Researcher: The target is DNA polymerase III polC-type, or one domain of it: MNFVAFDFETANAKRNSACSLALTVVQNNQIVDELYSLINPKTNFDYRNIAIHGIKPQMVADSPDFSELWPHIESFFTPESLVVAHNAPFDCSVLTRTLEKYGIAAPHFNVIDTVKTSKQFYDFQDNKLDTLCQNLDIDLAHHHNALDDSQACAKILLSQLQNFGSDTLKSFIYKYPRKR

The starting minibinder has 73 residues: MSKFVIEKLPKGIFKIKKGKLTASIDKNGIVVESSKLGKDINSPEFKEFLEVLKENLPEEYEKFMKKLKRRLQ

Predicted complex (target, then binder):
Amino acid sequence: MNFVAFDFETANAKRNSACSLALTVVQNNQIVDELYSLINPKTNFDYRNIAIHGIKPQMVADSPDFSELWPHIESFFTPESLVVAHNAPFDCSVLTRTLEKYGIAAPHFNVIDTVKTSKQFYDFQDNKLDTLCQNLDIDLAHHHNALDDSQACAKILLSQLQNFGSDTLKSFIYKYPRKR
Amino acid sequence: MSKFVIEKLPKGIFKIKKGKLTASIDKNGIVVESSKLGKDINSPEFKEFLEVLKENLPEEYEKFMKKLKRRLQ
Repeated sequence: MNFVAFDFETANAKRNSACSLALTVVQNNQIVDELYSLINPKTNFDYRNIAIHGIKPQMVADSPDFSELWPHIESFFTPESLVVAHNAPFDCSVLTRTLEKYGIAAPHFNVIDTVKTSKQFYDFQDNKLDTLCQNLDIDLAHHHNALDDSQACAKILLSQLQNFGSDTLKSFIYKYPRKR
Repeated sequence: MSKFVIEKLPKGIFKIKKGKLTASIDKNGIVVESSKLGKDINSPEFKEFLEVLKENLPEEYEKFMKKLKRRLQ
């Protein structure tokens, strides 16, 4: 199974305020690459967001803005791609709203949401990323770090692939943007 | 003995790769690197990457080094 897991952190409550992005690239059921970038969101930071992820304005002052980052990573977000996130509606919205800020059209791609797969497969206390990692014996050293979170998300889907099979997981694939 | 290989991509992006050590650089000196390459900017692998940039993409290298120096202050 080939896919890219991704995770954003945001500077404030607005979906266009991405301040970090990580990608965990999986090819033939193996993690083969991990990308991490801080992002200058070109907006204010809320103290509550800083408390969660630890990213402060001075840390991103010399980071690329998302319009500068996008050409380097846009090839991961094509109609042929499978993209994976934990609570995918959030991260897909952050991607598209952050791109809209710079006048860039939303990409089309295939999505699996590991919250939805985990609700189907497990009966744990909840389906939060840290709960899943604890129950599946997946290391999560720094929850709310985009790199560690995207890695954990990829490992959750790989565990589900091993235990439940690819045909079962393919039933969770949907096209983004969704049509109503 | 492997060396970084450079591939030109659309939109003026250069991809630089040595096994799992990957990066891309653009005409403005924006670099996106794999976590394995970028986790320690003092590593021999990162220094080799910088030498490859300097030798093959000198204008992009100079722009990147200006940004990197500002980040490290």

Where does it sit?

Modeller: Its sheet lies against a target helix bearing Glu68, Pro71, His72 and Glu74, and reaches the loop from Asp62 to Pro64. Binder Ser35 meets the target strand from Val32 to Tyr36, and nearby Leu147. Every structure and effect here is a computed prediction, untested by experiment.

Researcher: Which way does binding move with Lys20→Glu, Asp26→Ser and Glu33→Lys?

Modeller: It is predicted to deteriorate sharply, with no reliable placement of the binder. Asp26, on the binder's third strand, hydrogen-bonds to target His72 and rests against it, while the other two only graze the target. Serine may be too short for that bond, but the substitutions aren't separated.

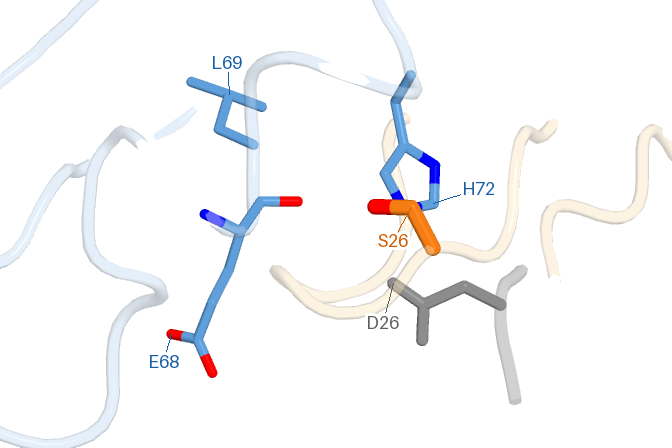
Asp26→Ser laid onto the parent pose near Glu68, Leu69 and His72, with the old side chain gray, the new one orange and target residues blue. These views use one predicted model apiece and draw its polar contacts as dashes; only those that persist from model to model count as bonds in the text.

Researcher: What does Lys11→Glu do to the strength of the complex?

Modeller: It weakens the modelled complex, so the starting design remains the parent sequence. Lys11, in a binder loop, forms a salt bridge with target Glu74, whereas glutamate hardly meets it. Replacing attraction with like-charge repulsion is the likely cost.

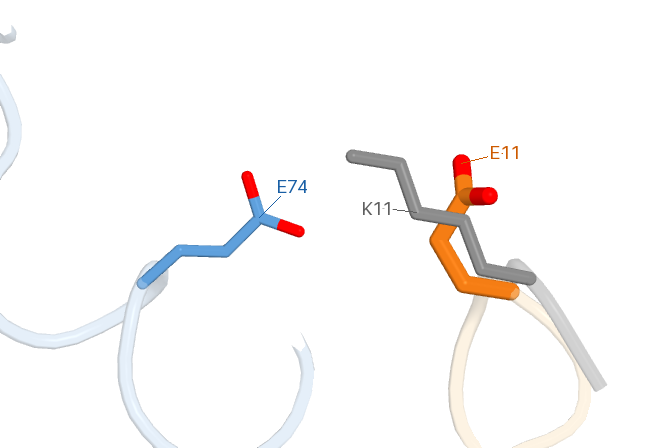
Lys11→Glu beside target Glu74.

Researcher: What is the expected outcome of Ile13→Val, Ile30→Phe and Lys67→Arg?

Modeller: Probably improved binding, and all three enter the parent sequence. On the second strand, Val13 keeps isoleucine's contacts with target Pro71 and His72. On the fourth, Phe30 still meets target Pro64 and Glu68 but trades His72 for Ser63; its broad ring may cover that loop better. Arg67, on the third helix, bridges to target Asp62, where lysine had no lasting contact. Binder Lys11 also gains packing against Pro71, and binder Asn28 a hydrogen bond to Glu68. No single substitution can take the credit.

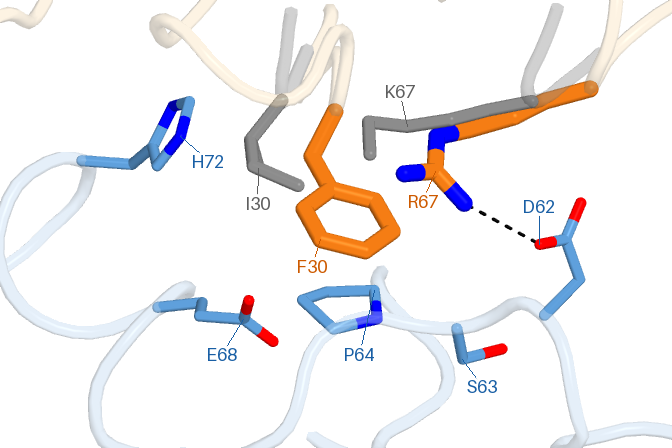
Ile30→Phe and Lys67→Arg with target Asp62, Ser63, Pro64, Glu68 and His72.

Researcher: How should Lys11→Arg with Ser34→Gln affect complex formation?

Modeller: It is predicted to be strongly disfavoured, with no dependable pose. Arginine keeps the charge facing target Glu74, and the binder's loop residue Ser34 only skims the target strand, so the contacts don't explain this.

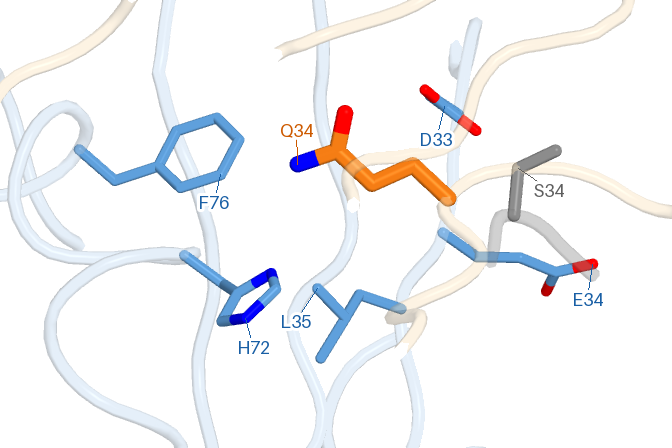
Ser34→Gln near target Asp33, Glu34, Leu35, His72 and Phe76.

Researcher: In which direction do Lys11→Leu, Phe30→Ala and Ser35→Asp take binding?

Modeller: Steeply downward in the prediction, leaving the docking uncertain. Leucine cannot form the salt bridge to target Glu74, and alanine lacks the ring that covered target Pro64. Aspartate, on the binder's first helix, puts negative charge where serine hydrogen-bonded to target Glu34. Any of these could contribute.

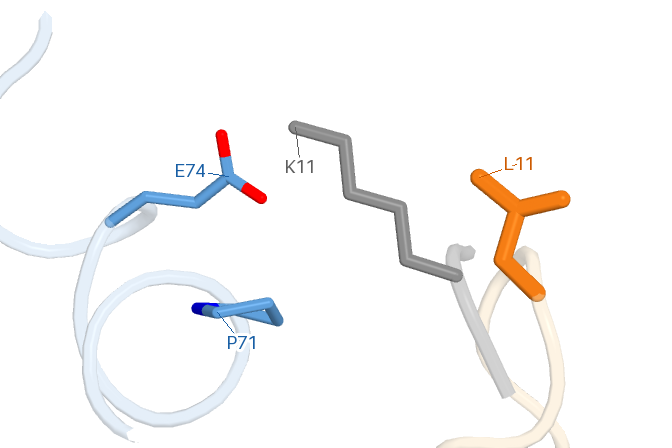
Lys11→Leu overlaid on the parent pose beside target Pro71 and Glu74.

Researcher: What do Lys11→Arg and Ser24→Lys do to the complex's strength?

Modeller: They are predicted to weaken it greatly, and no clear arrangement emerges. Ser24, on the third strand, sits against target His72 and hydrogen-bonds to it. A long lysine may not fit there, though arginine could also be responsible.

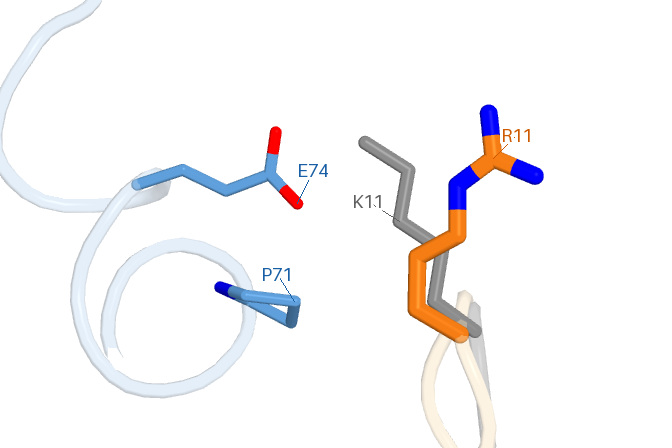
Lys11→Arg placed on the parent pose beside target Pro71 and Glu74.

Researcher: What should we expect from Ser35→Val?

Modeller: Binding is expected to improve, and Val35 joins the parent sequence. Serine's side-chain hydrogen bond to target Glu34 goes, but the backbone bond and packing remain, and valine also reaches target Leu147. Its branched, nonpolar side chain plausibly suits that leucine. Next door, binder Ser34 gains a hydrogen bond to target Asp33.

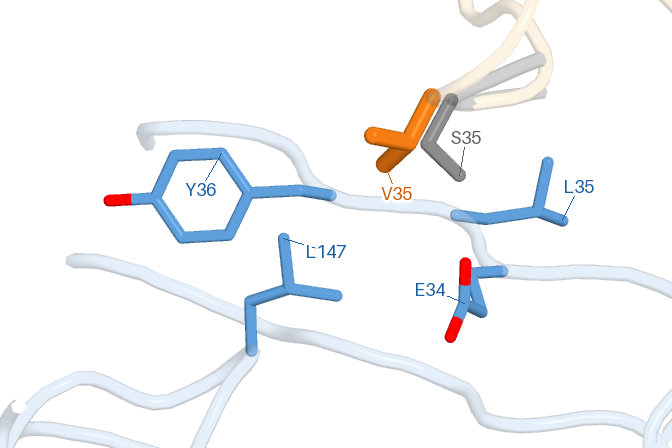
Ser35→Val with target Glu34, Leu35, Tyr36 and Leu147.

Researcher: Predict complex formation with Lys11→Ile, Val32→Thr and Ser34→Lys.

Modeller: It is computed to be heavily disfavoured, without a trustworthy pose. Isoleucine cannot pair with target Glu74, threonine adds polarity where the fourth strand leans on target His72, and lysine replaces the hydroxyl beside target Asp33. Their separate costs are unknown.

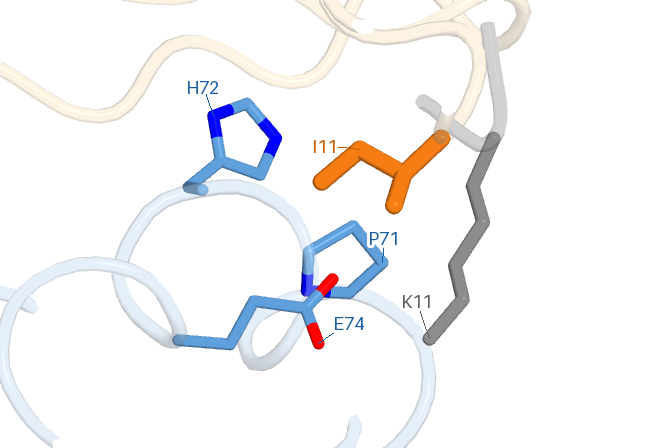
Lys11→Ile laid onto the parent pose near target Pro71, His72 and Glu74.

Researcher: Which way does binding go with Val13→Leu and Ser34→Tyr?

Modeller: Predicted binding deteriorates badly, and the binder has no settled position. In the parent sequence, Val13 nestles against target Pro71 and His72, and Ser34 bonds to target Asp33. Both replacements are larger, so crowding is a possible cause.

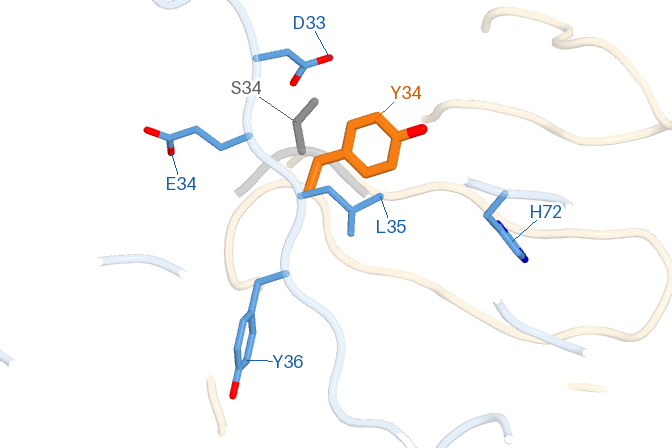
Ser34→Tyr near target Asp33, Glu34, Leu35, Tyr36 and His72.

Researcher: How does the complex's strength respond to Val35→Asp and Arg71→Lys?

Modeller: It falls greatly in the model, with no convincing pose. Arg71, on the third helix, has no persistent target contact, so suspicion falls on aspartate. It would put a charge against target Leu147 and beside acidic Glu34. The earlier variant with Asp35 fares similarly, though neither isolates it.

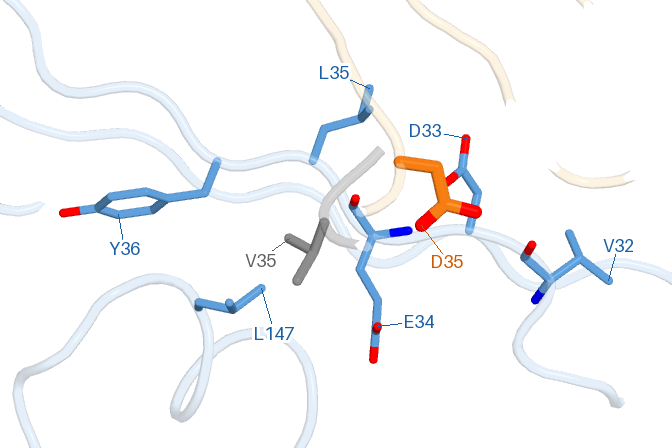
Val35→Asp overlaid on the parent pose near target Val32 to Tyr36 and Leu147.

Researcher: What is the expected result of Phe30→Tyr and Arg67→Asn?

Modeller: Probably much diminished binding, with the predicted placement unresolved. Tyrosine adds a hydroxyl to the ring lying against target Ser63, Pro64 and Glu68, where it may lack room. Neutral asparagine cannot keep the salt bridge to target Asp62. Either might matter.

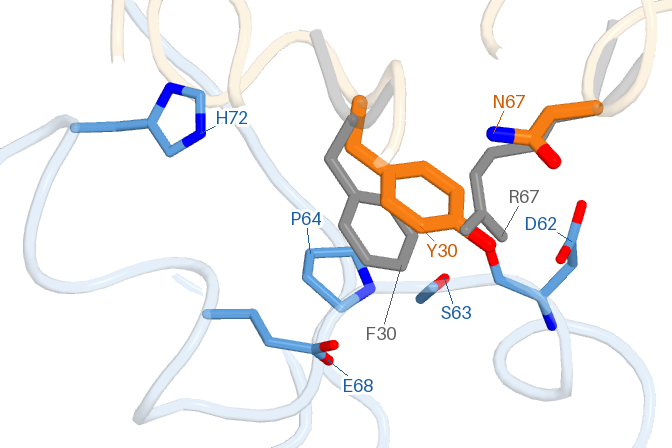
Phe30→Tyr and Arg67→Asn placed on the parent pose near target Asp62, Ser63, Pro64, Glu68 and His72.

Researcher: What happens to complex formation with Lys11→Arg, Val32→Pro and Glu33→Gly?

Modeller: It is predicted to be strongly disfavoured, with no credible docking. Binder Val32 rests on target His72, while Glu33 only brushes the target strand. Proline removes a backbone hydrogen-bond donor and glycine adds flexibility, which could unsettle the fourth strand. Arg11 again appears in a poor variant, but never alone.

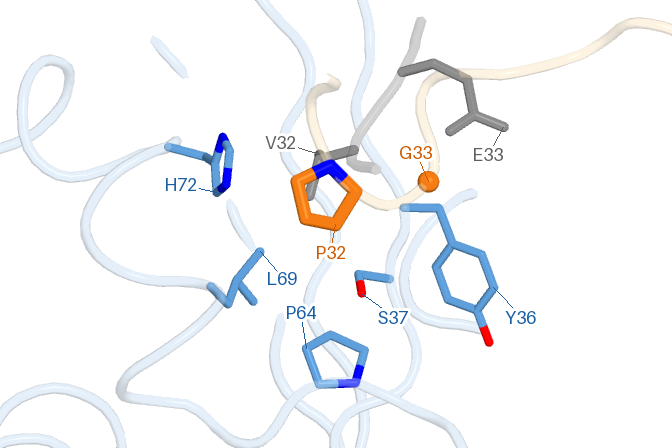
Val32→Pro and Glu33→Gly near target Tyr36, Ser37, Pro64, Leu69 and His72.

Researcher: In which direction do Asn28→Lys and Glu33→Met move binding?

Modeller: Upward: predicted binding improves, and both enter the parent sequence. In a binder loop, Asn28's hydrogen bond to target Glu68 gives way to a salt bridge and packing from lysine, whose length and charge suit that acid. Met33 only skims target Glu34, Leu35 and Tyr36. The new bridge is a plausible cause, though not isolated, and the gain comes despite binder Arg67 losing its contacts with target Asp62.

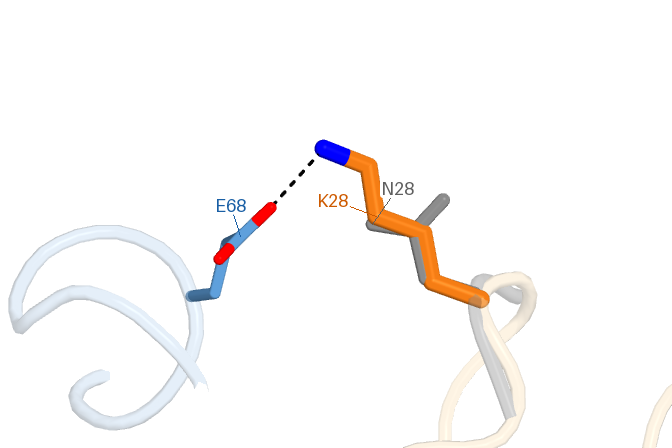
Asn28→Lys beside target Glu68.

Researcher: What does Arg70→Lys do to the strength of the complex?

Modeller: Nothing notable is predicted, so the parent sequence keeps Arg70. This third-helix residue now forms a salt bridge with target Asp62, and lysine does likewise, suggesting that either positive side chain serves.

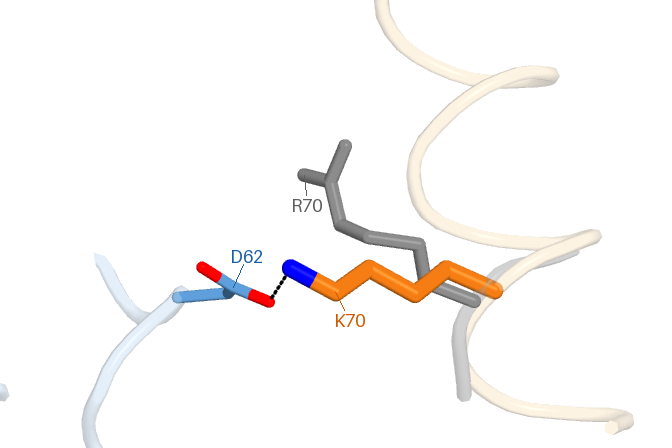
Arg70→Lys beside target Asp62.

Researcher: What binding outcome is expected from Lys20→His?

Modeller: Binding is expected to stay about the same, and Lys20 is retained. From its binder loop, lysine grazes target Val32 and Asp33. Histidine settles against that valine, but the contact apparently adds little.

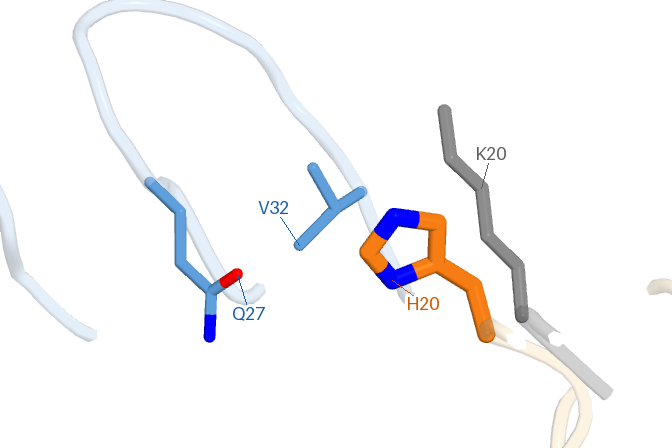
Lys20→His near target Gln27 and Val32.

Researcher: Predict the effect of Lys20→Glu and Asp26→Leu on complex formation.

Modeller: It is strongly disfavoured in the model, with no reliable pose. Leucine's side chain cannot make Asp26's hydrogen bond to target His72, and Glu20 could be repelled by target Asp33. Both variants that replace Asp26 also carry Glu20, so the explanations remain entangled.

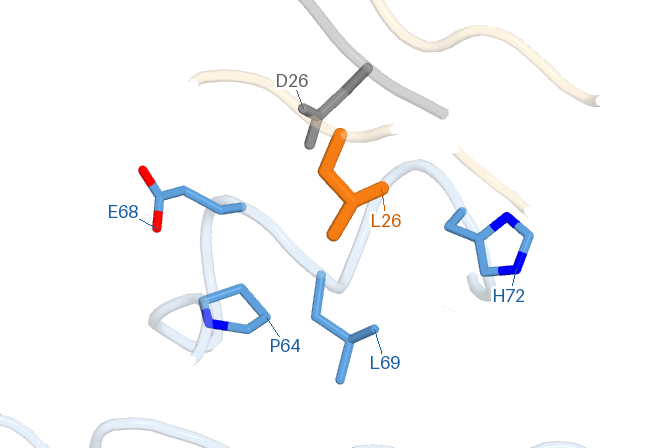
Asp26→Leu laid onto the parent pose near target Pro64, Glu68, Leu69 and His72.

Researcher: Which design is best overall?

Modeller: The one carrying Ile13→Val, Asn28→Lys, Ile30→Phe, Glu33→Met, Ser35→Val and Lys67→Arg. It is predicted to bind far better than the start, with a confidently modelled interface: MSKFVIEKLPKGVFKIKKGKLTASIDKKGFVVMSVKLGKDINSPEFKEFLEVLKENLPEEYEKFMKRLKRRLQ

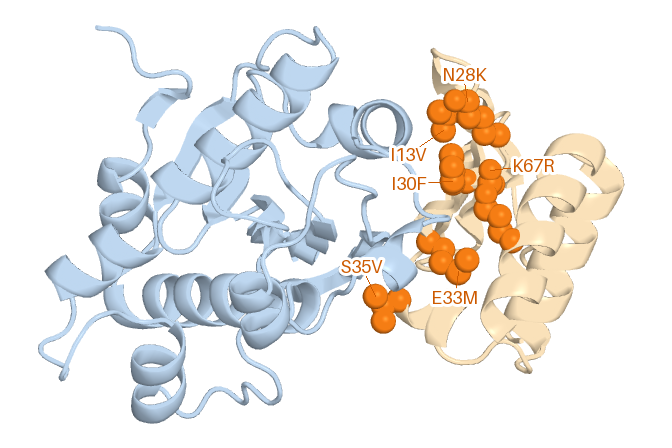
The final complex, with the target pale blue, the binder pale orange and side chains that differ from the start as orange spheres.

Researcher: What does this target want from a binder?

Modeller: The predictions favour positive side chains facing its acids: binder Lys11 at Glu74, Lys28 at Glu68, and arginine or lysine at position 70 for Asp62. They favour nonpolar packing, with binder Val13 on target Pro71, Phe30 on Pro64, Val32 on His72, and Val35 on Leu147 while its backbone bonds to Glu34. Small polar binder residues supply further hydrogen bonds, Ser24 and Asp26 to His72, and Thr22 and Ser34 to Asp33.

The clearest thing to avoid is an acid at binder position 11. The predictions also go against acids at 20 and 35, larger residues at 24 and 34, replacing Asp26, and proline or glycine in the fourth strand, though those warnings rest on combined substitutions.